A minibinder for a DUF1203 domain-containing protein

The surface this binder covers is a short helical stretch rich in leucine and proline, together with a neighbouring strand and the loops around them. It belongs to a DUF1203 domain-containing protein from Alphaproteobacteria, and the binder is a 92-residue helical minibinder. All structures and outcomes here come from computational prediction and may not match real binding.

Target sequence: MTYRVSGLSSDLFTPLFSLDDATLAAQGIRRVVTPSEGLIPCRITLADAPAGTTVLLLSFRHQPANSPYRAEGPIFVTQGPAPTCVVDDELPPMMAKRLLSVRAYNSDDLIVKADVVDGKEADGLLRHYLAQSDIAYLHVHFAKHGCYAGRVDRT

Starting binder: HKHERSASSREYAEEFFELYRKMMELFRRIRFMNRDEKSLEEFSRFMEQFAREYQKLLEKARKGGFGNSKEFEKFLEKMQDKLERLKRKLLR

In silico complex, binder last:
Amino acid sequence: MTYRVSGLSSDLFTPLFSLDDATLAAQGIRRVVTPSEGLIPCRITLADAPAGTTVLLLSFRHQPANSPYRAEGPIFVTQGPAPTCVVDDELPPMMAKRLLSVRAYNSDDLIVKADVVDGKEADGLLRHYLAQSDIAYLHVHFAKHGCYAGRVDRT
Amino acid sequence: HKHERSASSREYAEEFFELYRKMMELFRRIRFMNRDEKSLEEFSRFMEQFAREYQKLLEKARKGGFGNSKEFEKFLEKMQDKLERLKRKLLR
Repeated sequence: MTYRVSGLSSDLFTPLFSLDDATLAAQGIRRVVTPSEGLIPCRITLADAPAGTTVLLLSFRHQPANSPYRAEGPIFVTQGPAPTCVVDDELPPMMAKRLLSVRAYNSDDLIVKADVVDGKEADGLLRHYLAQSDIAYLHVHFAKHGCYAGRVDRT
Repeated sequence: HKHERSASSREYAEEFFELYRKMMELFRRIRFMNRDEKSLEEFSRFMEQFAREYQKLLEKARKGGFGNSKEFEKFLEKMQDKLERLKRKLLR
């Protein structure tokens, strides 16, 4: 069983980059500079942003479906041009180094399986879930704060 | 007095975000419905146009010391019309 881990497109956030901090704050969006020792997981690159990088912190509706599992929550995204991460058959290091909550959705956008797993051990869980015919796709969240990290699809 | 910054500019910021949120919802529907690359490419071009034109208006307002409310209105109407046409084209 093969899979693909995908980040978000920078294009979704480009209209926000030129707005000043006060305008962003009025909408609950914060501009942050990555501290020297901070681990700021970017949902575009699926990598921790380097020190001194400007990122936005905003609420993102990662599960928009018309289902009881409709959900939104905070994500960090790099300000400026950044490549969307797309990787096959492995987890990005950003995920692999963290404790993960994996949510398996069926084709009706209902969660049918879920588990918490150390990111270093997650490869097997992702393959196990995507081998089940009733599972359509997965979302990965960071377990500590519960924030959306990325999407996993069968390939 | 937080209300005394250019009132028209702040009003159009709220309308900008209202429109931006609608664009984000359309993206999410396209991506969740079918991962149609052609539809996502069309949406991306629309977002790029939206960002470029809005940035030009912000730069113009910043240099002039005030915003031109008719330009912001025309921009918002244009983008709203395009969004509606794009929705009809990309959704059933």

At the start, the binder's first helix runs across target Leu12, Pro15, Leu16 and Leu19 and reaches the strand at Phe60. Its second helix lies alongside, over target Thr14, Pro15 and Ser18. Each candidate is made from the best design so far and compared with it. Edits always refer to binder residues.

The first candidate is Phe17Leu, in the first helix, where the phenylalanine rests against target Leu16, Leu19, Thr23 and Gln27. The bottom line is poorer predicted binding, and the edit is dropped. The variant cannot be placed reliably on the target. Leucine is still hydrophobic, but probably too small to span this patch.

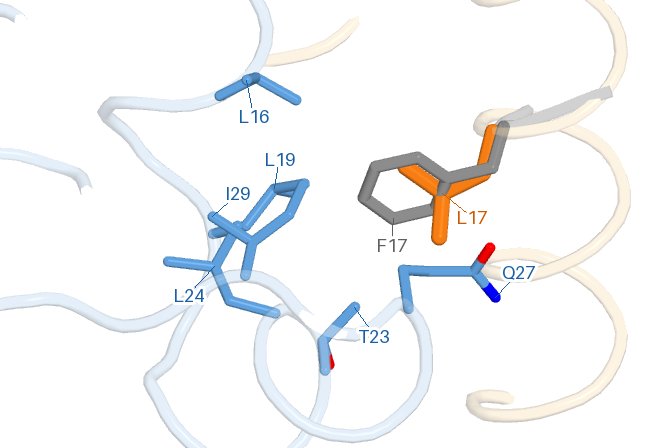
Phe17Leu near target Leu16, Leu19, Thr23 and Gln27, with the old side chain gray, the new one orange and target residues blue. The close-ups each come from a single predicted structure, whose polar contacts are dashed; the description keeps to bonds found in a majority of the models.

Met47Tyr replaces a second-helix methionine lying on target Leu12 and Pro15. This variant's predicted engagement with the target fades, so methionine stays. No dependable pose emerges, perhaps because a rigid ring cannot settle where a flexible chain does.

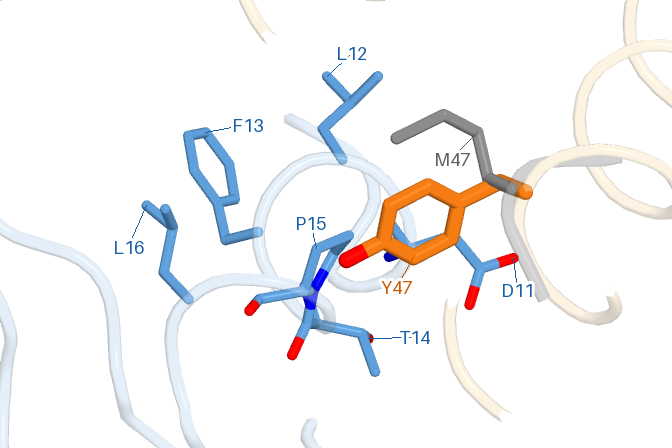
Met47Tyr beside target Leu12 and Pro15.

Phe17Pro comes paired with Arg62Asn, changing the ring over target Leu16 and Leu19 and a second-helix arginine with no persistent contact. My read of the prediction is a loss in affinity, and neither is kept. The placement becomes uncertain. Proline removes the ring and tends to disrupt helices, though the two edits cannot be separated here.

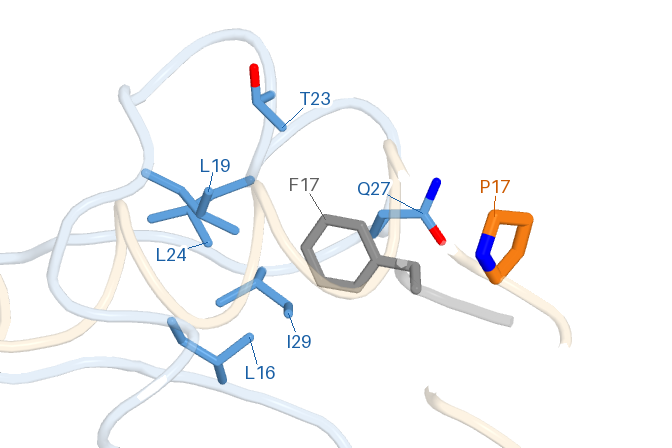
Phe17Pro with target Leu16, Leu19, Thr23 and Gln27.

Phe16Tyr adds a hydroxyl to a first-helix ring that sits on target Pro15 and Leu19. The predicted call is reduced binding, so phenylalanine remains. The binder no longer finds a well-defined position, which suggests that a polar group is unwelcome on this nonpolar surface.

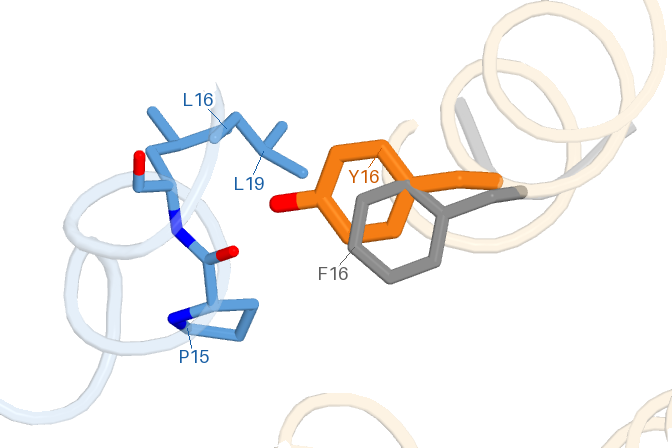
Phe16Tyr near target Pro15, Leu16 and Leu19.

Ala51Gly removes a second-helix methyl group that meets target Thr14 and Pro15. The predicted effect on binding is favorable, and this becomes the best design so far. Glycine only grazes Pro15, while binder Arg28 gains a hydrogen bond to the backbone of target His62. Losing the methyl may let the helix sit closer.

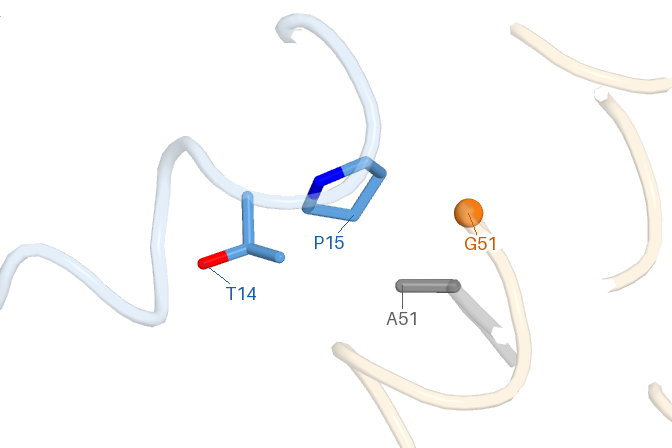
Ala51Gly next to target Thr14 and Pro15.

The next candidate combines Tyr20Ala, Phe27Glu and Phe50Tyr. In the first helix, Tyr20 hydrogen-bonds to the backbone of target Leu12 and covers Leu12, Pro15 and Leu16, while Phe27 touches target Ser9 and Leu12. Phe50, in the second helix, meets target Pro15. With these edits in place, predicted engagement is far worse than for the best design so far, and all are discarded. There is no trustworthy pose. Together they remove hydrophobic cover and add polarity, but no single edit can be blamed.

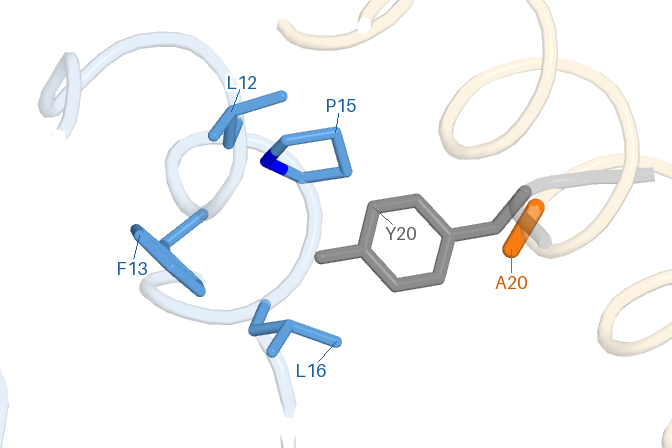
Tyr20Ala among target Leu12, Phe13, Pro15 and Leu16.

Lys2Arg, Arg21Lys and Ser44Ala arrive together. Lys2 is in a loop with no lasting contact, first-helix Arg21 hydrogen-bonds to target Gln27, and second-helix Ser44 touches and hydrogen-bonds to target Asp11. The bottom line is improved predicted binding, and all three carry forward. Ala44 still touches Asp11, but Arg2 and Lys21 hold no steady contact, and binder Arg28 loses its hold on target Phe60 and His62. These contacts do not explain the gain.

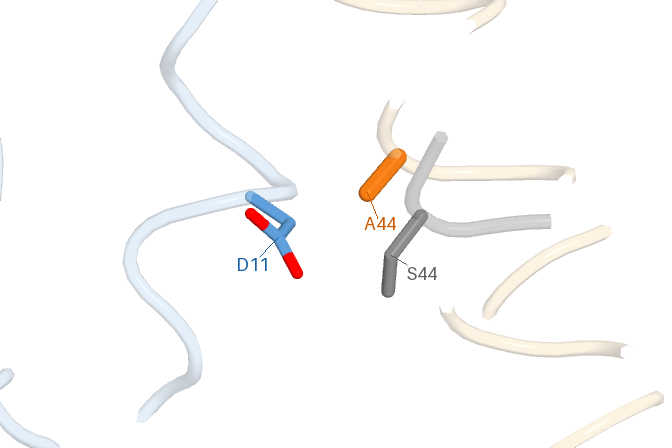
Ser44Ala beside target Asp11.

Met24His changes a first-helix methionine that bridges target Leu12 and Phe60. The variant's modelled engagement fades sharply, and it is set aside. Histidine keeps touching Leu12 and hydrogen-bonds to its backbone, but misses Phe60, and binder Leu58 leaves target Thr23. A new polar bond seems poor payment for the lost hydrophobic bridge.

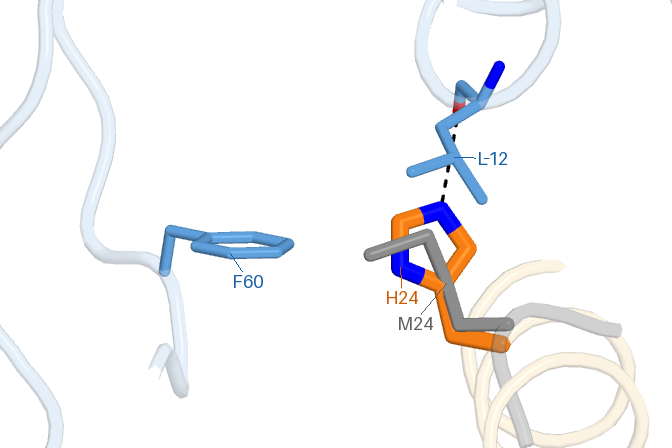
Met24His with target Leu12 and Phe60.

Phe16Thr and Ala44Leu alter the ring on target Leu19 and the small side chain against target Asp11. My read is a large loss in predicted affinity, so both are dropped. The docking becomes unreliable. Threonine may leave Leu19 uncovered, leucine may crowd Asp11, or both.

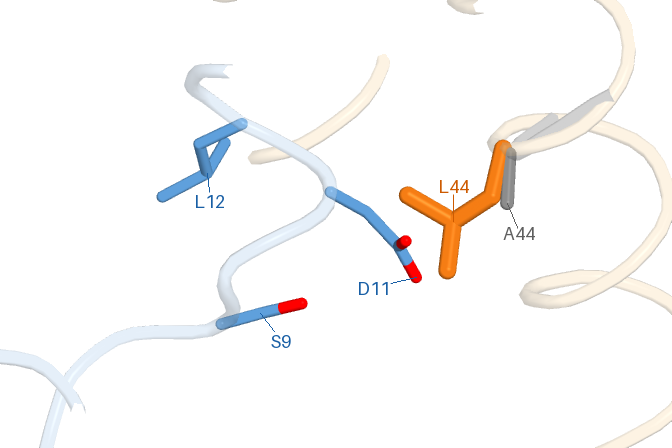
Ala44Leu near target Ser9, Asp11 and Leu12.

Tyr20Met acts alone on the tyrosine that bonds to the backbone of target Leu12 and lies over Pro15 and Leu16. The predicted call is greatly reduced binding, and tyrosine stays. Again no clear pose forms. Methionine, like alanine earlier, offers neither ring nor hydroxyl, so hydrophobicity alone appears insufficient.

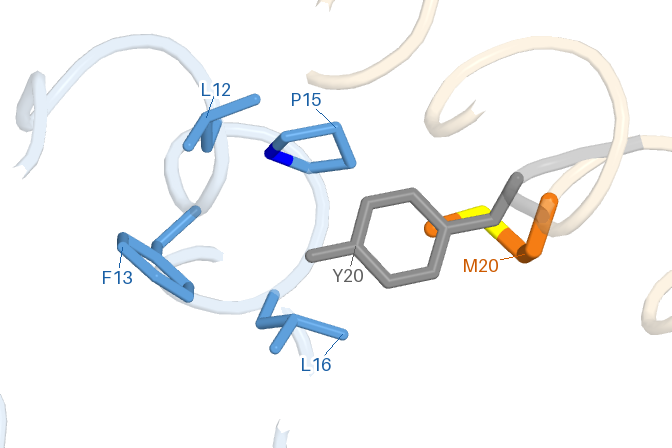
Tyr20Met near target Leu12, Pro15 and Leu16.

Glu25Leu, Arg28Pro and Leu58Phe form the next candidate. In the first helix, Glu25 brushes target Pro64, while Arg28 rests on it and hydrogen-bonds to the backbone of target Arg61. Second-helix Leu58 contacts target Thr23. The predicted effect on binding is detrimental, and none is retained. Leu25 and Phe58 just graze target Arg61 and Asp20, respectively, and Pro28 has no stable contact. Binder Gln55 and Arg62 lose polar links to target Asp20, despite some new contacts elsewhere. Losing the arginine at 28 is a plausible contributor, though it is not isolated.

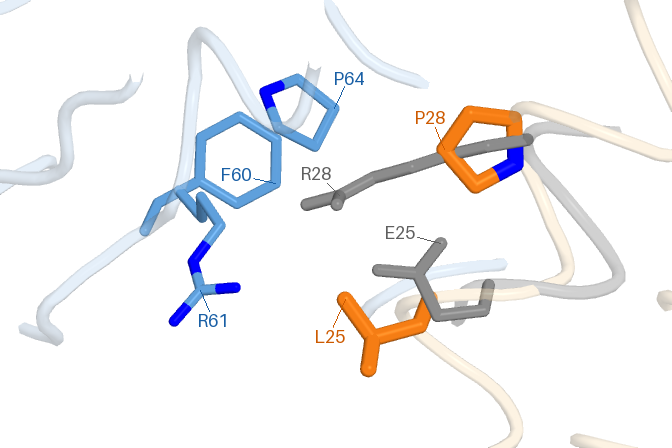
Arg28Pro and Glu25Leu near target Phe60, Arg61 and Pro64.

Ala13Ser and Arg31Glu both lie in the first helix, where Ala13 has no regular contact and Arg31 skims target Ser9. With the pair in place, the target is predicted to be engaged better, giving a new best design so far. Ser13 lightly meets target Thr23, Glu31 still skims Ser9, and binder Arg28 returns to target Phe60. The benefit may be indirect and cannot be assigned to either edit.

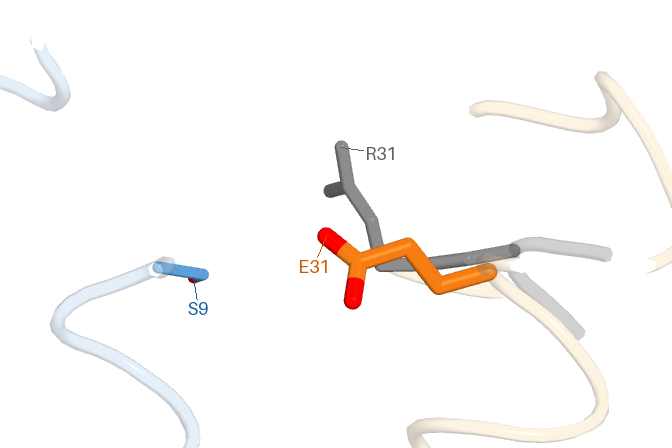
Arg31Glu beside target Ser9.

Phe32Gly removes a ring at the end of the first helix. It initially touched target Pro64, Tyr137 and His139, but by now has no consistent partner. The bottom line is improved predicted binding, and the edit is kept. Glycine makes no steady contact either, while binder Met24 picks up packing against target Leu12. Shedding an idle bulky group may help the helix settle.

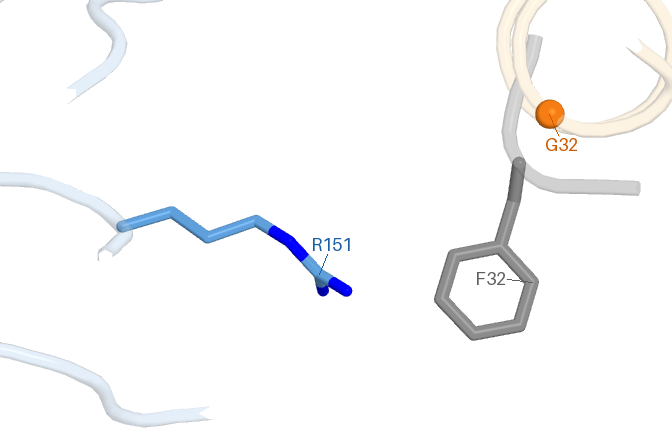
Phe32Gly with target Arg151.

Phe16His puts a more polar ring where phenylalanine meets target Leu19. The variant's predicted engagement fades steeply, so it is discarded. Histidine touches Pro15 and Leu19 and hydrogen-bonds to the Pro15 backbone, but the binder shifts: its Met24, Phe27 and Arg28 lose target Phe60, Asp11 and Leu12, respectively. Like the tyrosine and threonine variants, this points to a preference for a wholly nonpolar ring.

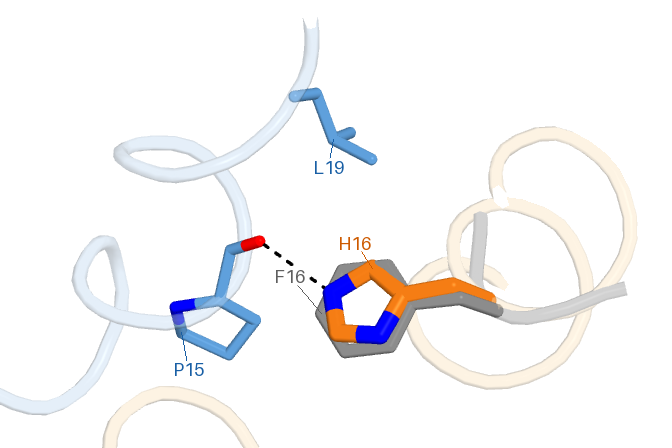
Phe16His against target Pro15 and Leu19.

Glu48Arg reverses the charge of a second-helix residue resting on target Thr14. My read is a loss in predicted affinity, and glutamate remains. Arginine also touches Thr14, but binder Arg28 loses its bond to the backbone of target His62. One might expect nearby target Asp11 to welcome a positive charge, yet no salt bridge appears, and the cause of the loss is unclear.

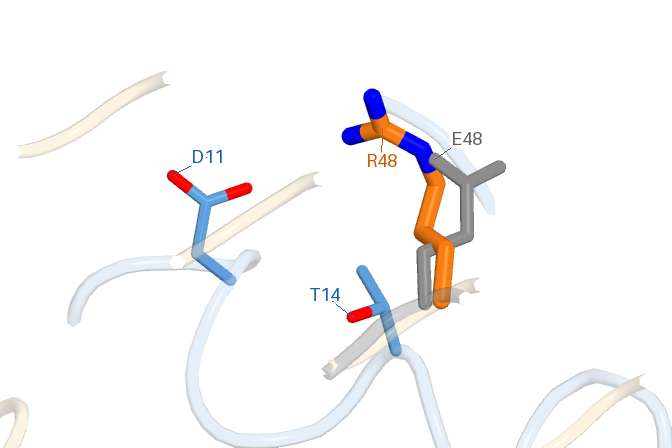
Glu48Arg near target Asp11 and Thr14.

Met33Glu changes a first-helix residue with no sustained target contact. The predicted call is essentially unchanged binding, and the edit is not adopted. Glutamate also stays clear of the target, which probably explains the indifference.

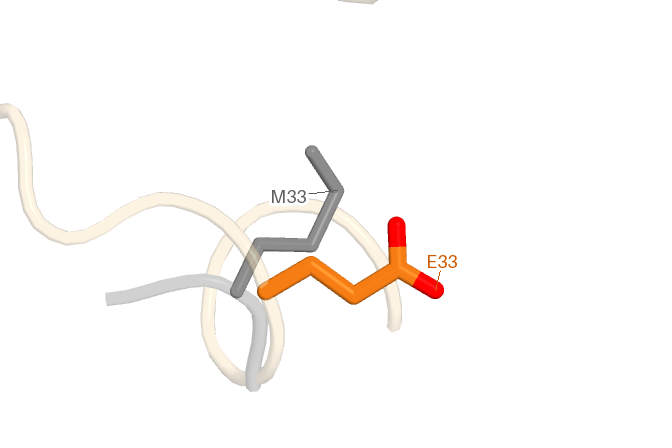
Met33Glu, with no target residue close enough to draw.

Arg28Gly removes a side chain that now lies along target Leu12, Phe60 and Pro64 and hydrogen-bonds to the backbones of target Arg61 and His62. The predicted effect is strongly detrimental, so arginine stays. Glycine only brushes Pro64, and binder Phe27, Glu48 and Gln55 lose contacts too. Arginine likely anchors this end by packing with its long stem and bonding with its tip, which proline could not do either.

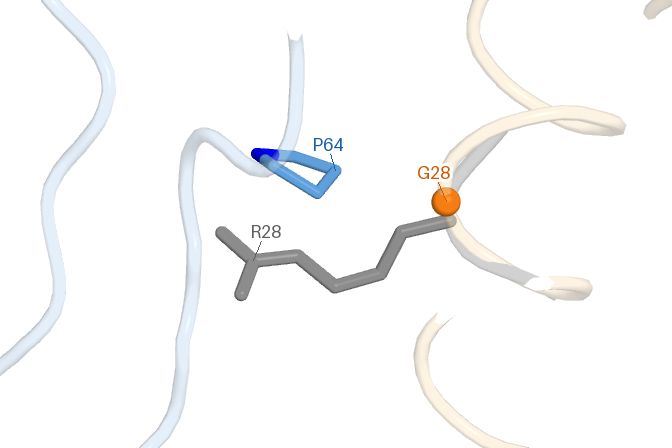
Arg28Gly near target Pro64.

Arg35Lys edits a loop residue that began in a salt bridge with target Asp153 but now has no fixed partner. With it in place, the target is predicted to be engaged about as well as before, and the design stays unchanged. Lysine keeps the charge and likewise finds no partner. Binder Leu58 slips off target Thr23 at no evident cost.

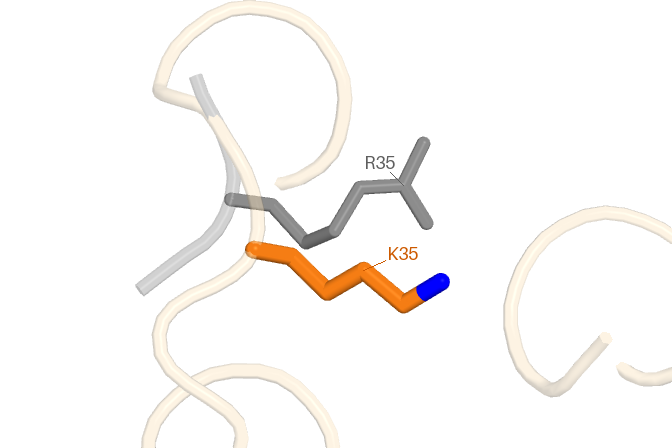
Arg35Lys, with no target residue near enough to show.

The overall best design is the Phe32Gly candidate, which also carries Lys2Arg, Ala13Ser, Arg21Lys, Arg31Glu, Ser44Ala and Ala51Gly. It is predicted to bind far better than the start, with a confidently modelled interface.

Final binder: HRHERSASSREYSEEFFELYKKMMELFRRIEGMNRDEKSLEEFARFMEQFGREYQKLLEKARKGGFGNSKEFEKFLEKMQDKLERLKRKLLR

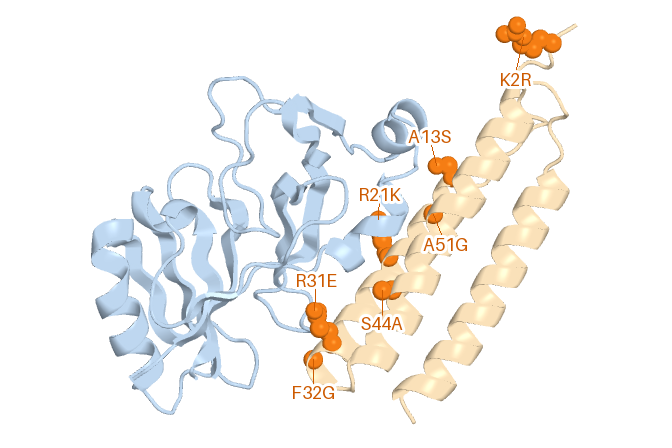
The final complex, with the target pale blue, the binder pale orange and side chains that differ from the start as orange spheres.

For this target, the predictions favor a first helix that covers the hydrophobic strip from target Leu12 to Leu19. That means phenylalanines at binder positions 16 and 17, a tyrosine at 20 bonding to the Leu12 backbone, and a flexible nonpolar methionine at 24 reaching target Phe60. Binder Arg28 ties this helix to the backbone of the target's strand.

In the second helix, they favor methionine over tyrosine at 47, glutamate over arginine at 48, and glycine at 51, whose backbone ends up hydrogen-bonding to target Ser18. Binder Gln55 and Arg62 supply polar links to target Asp20, although neither is tested alone. Position 32 does better without its ring, while 33 and 35 tolerate the changes tried. The things to avoid are shrinking the aromatic side chains at 17 and 20, removing Arg28, and placing polar groups at 16 or 24, even when they add a hydrogen bond.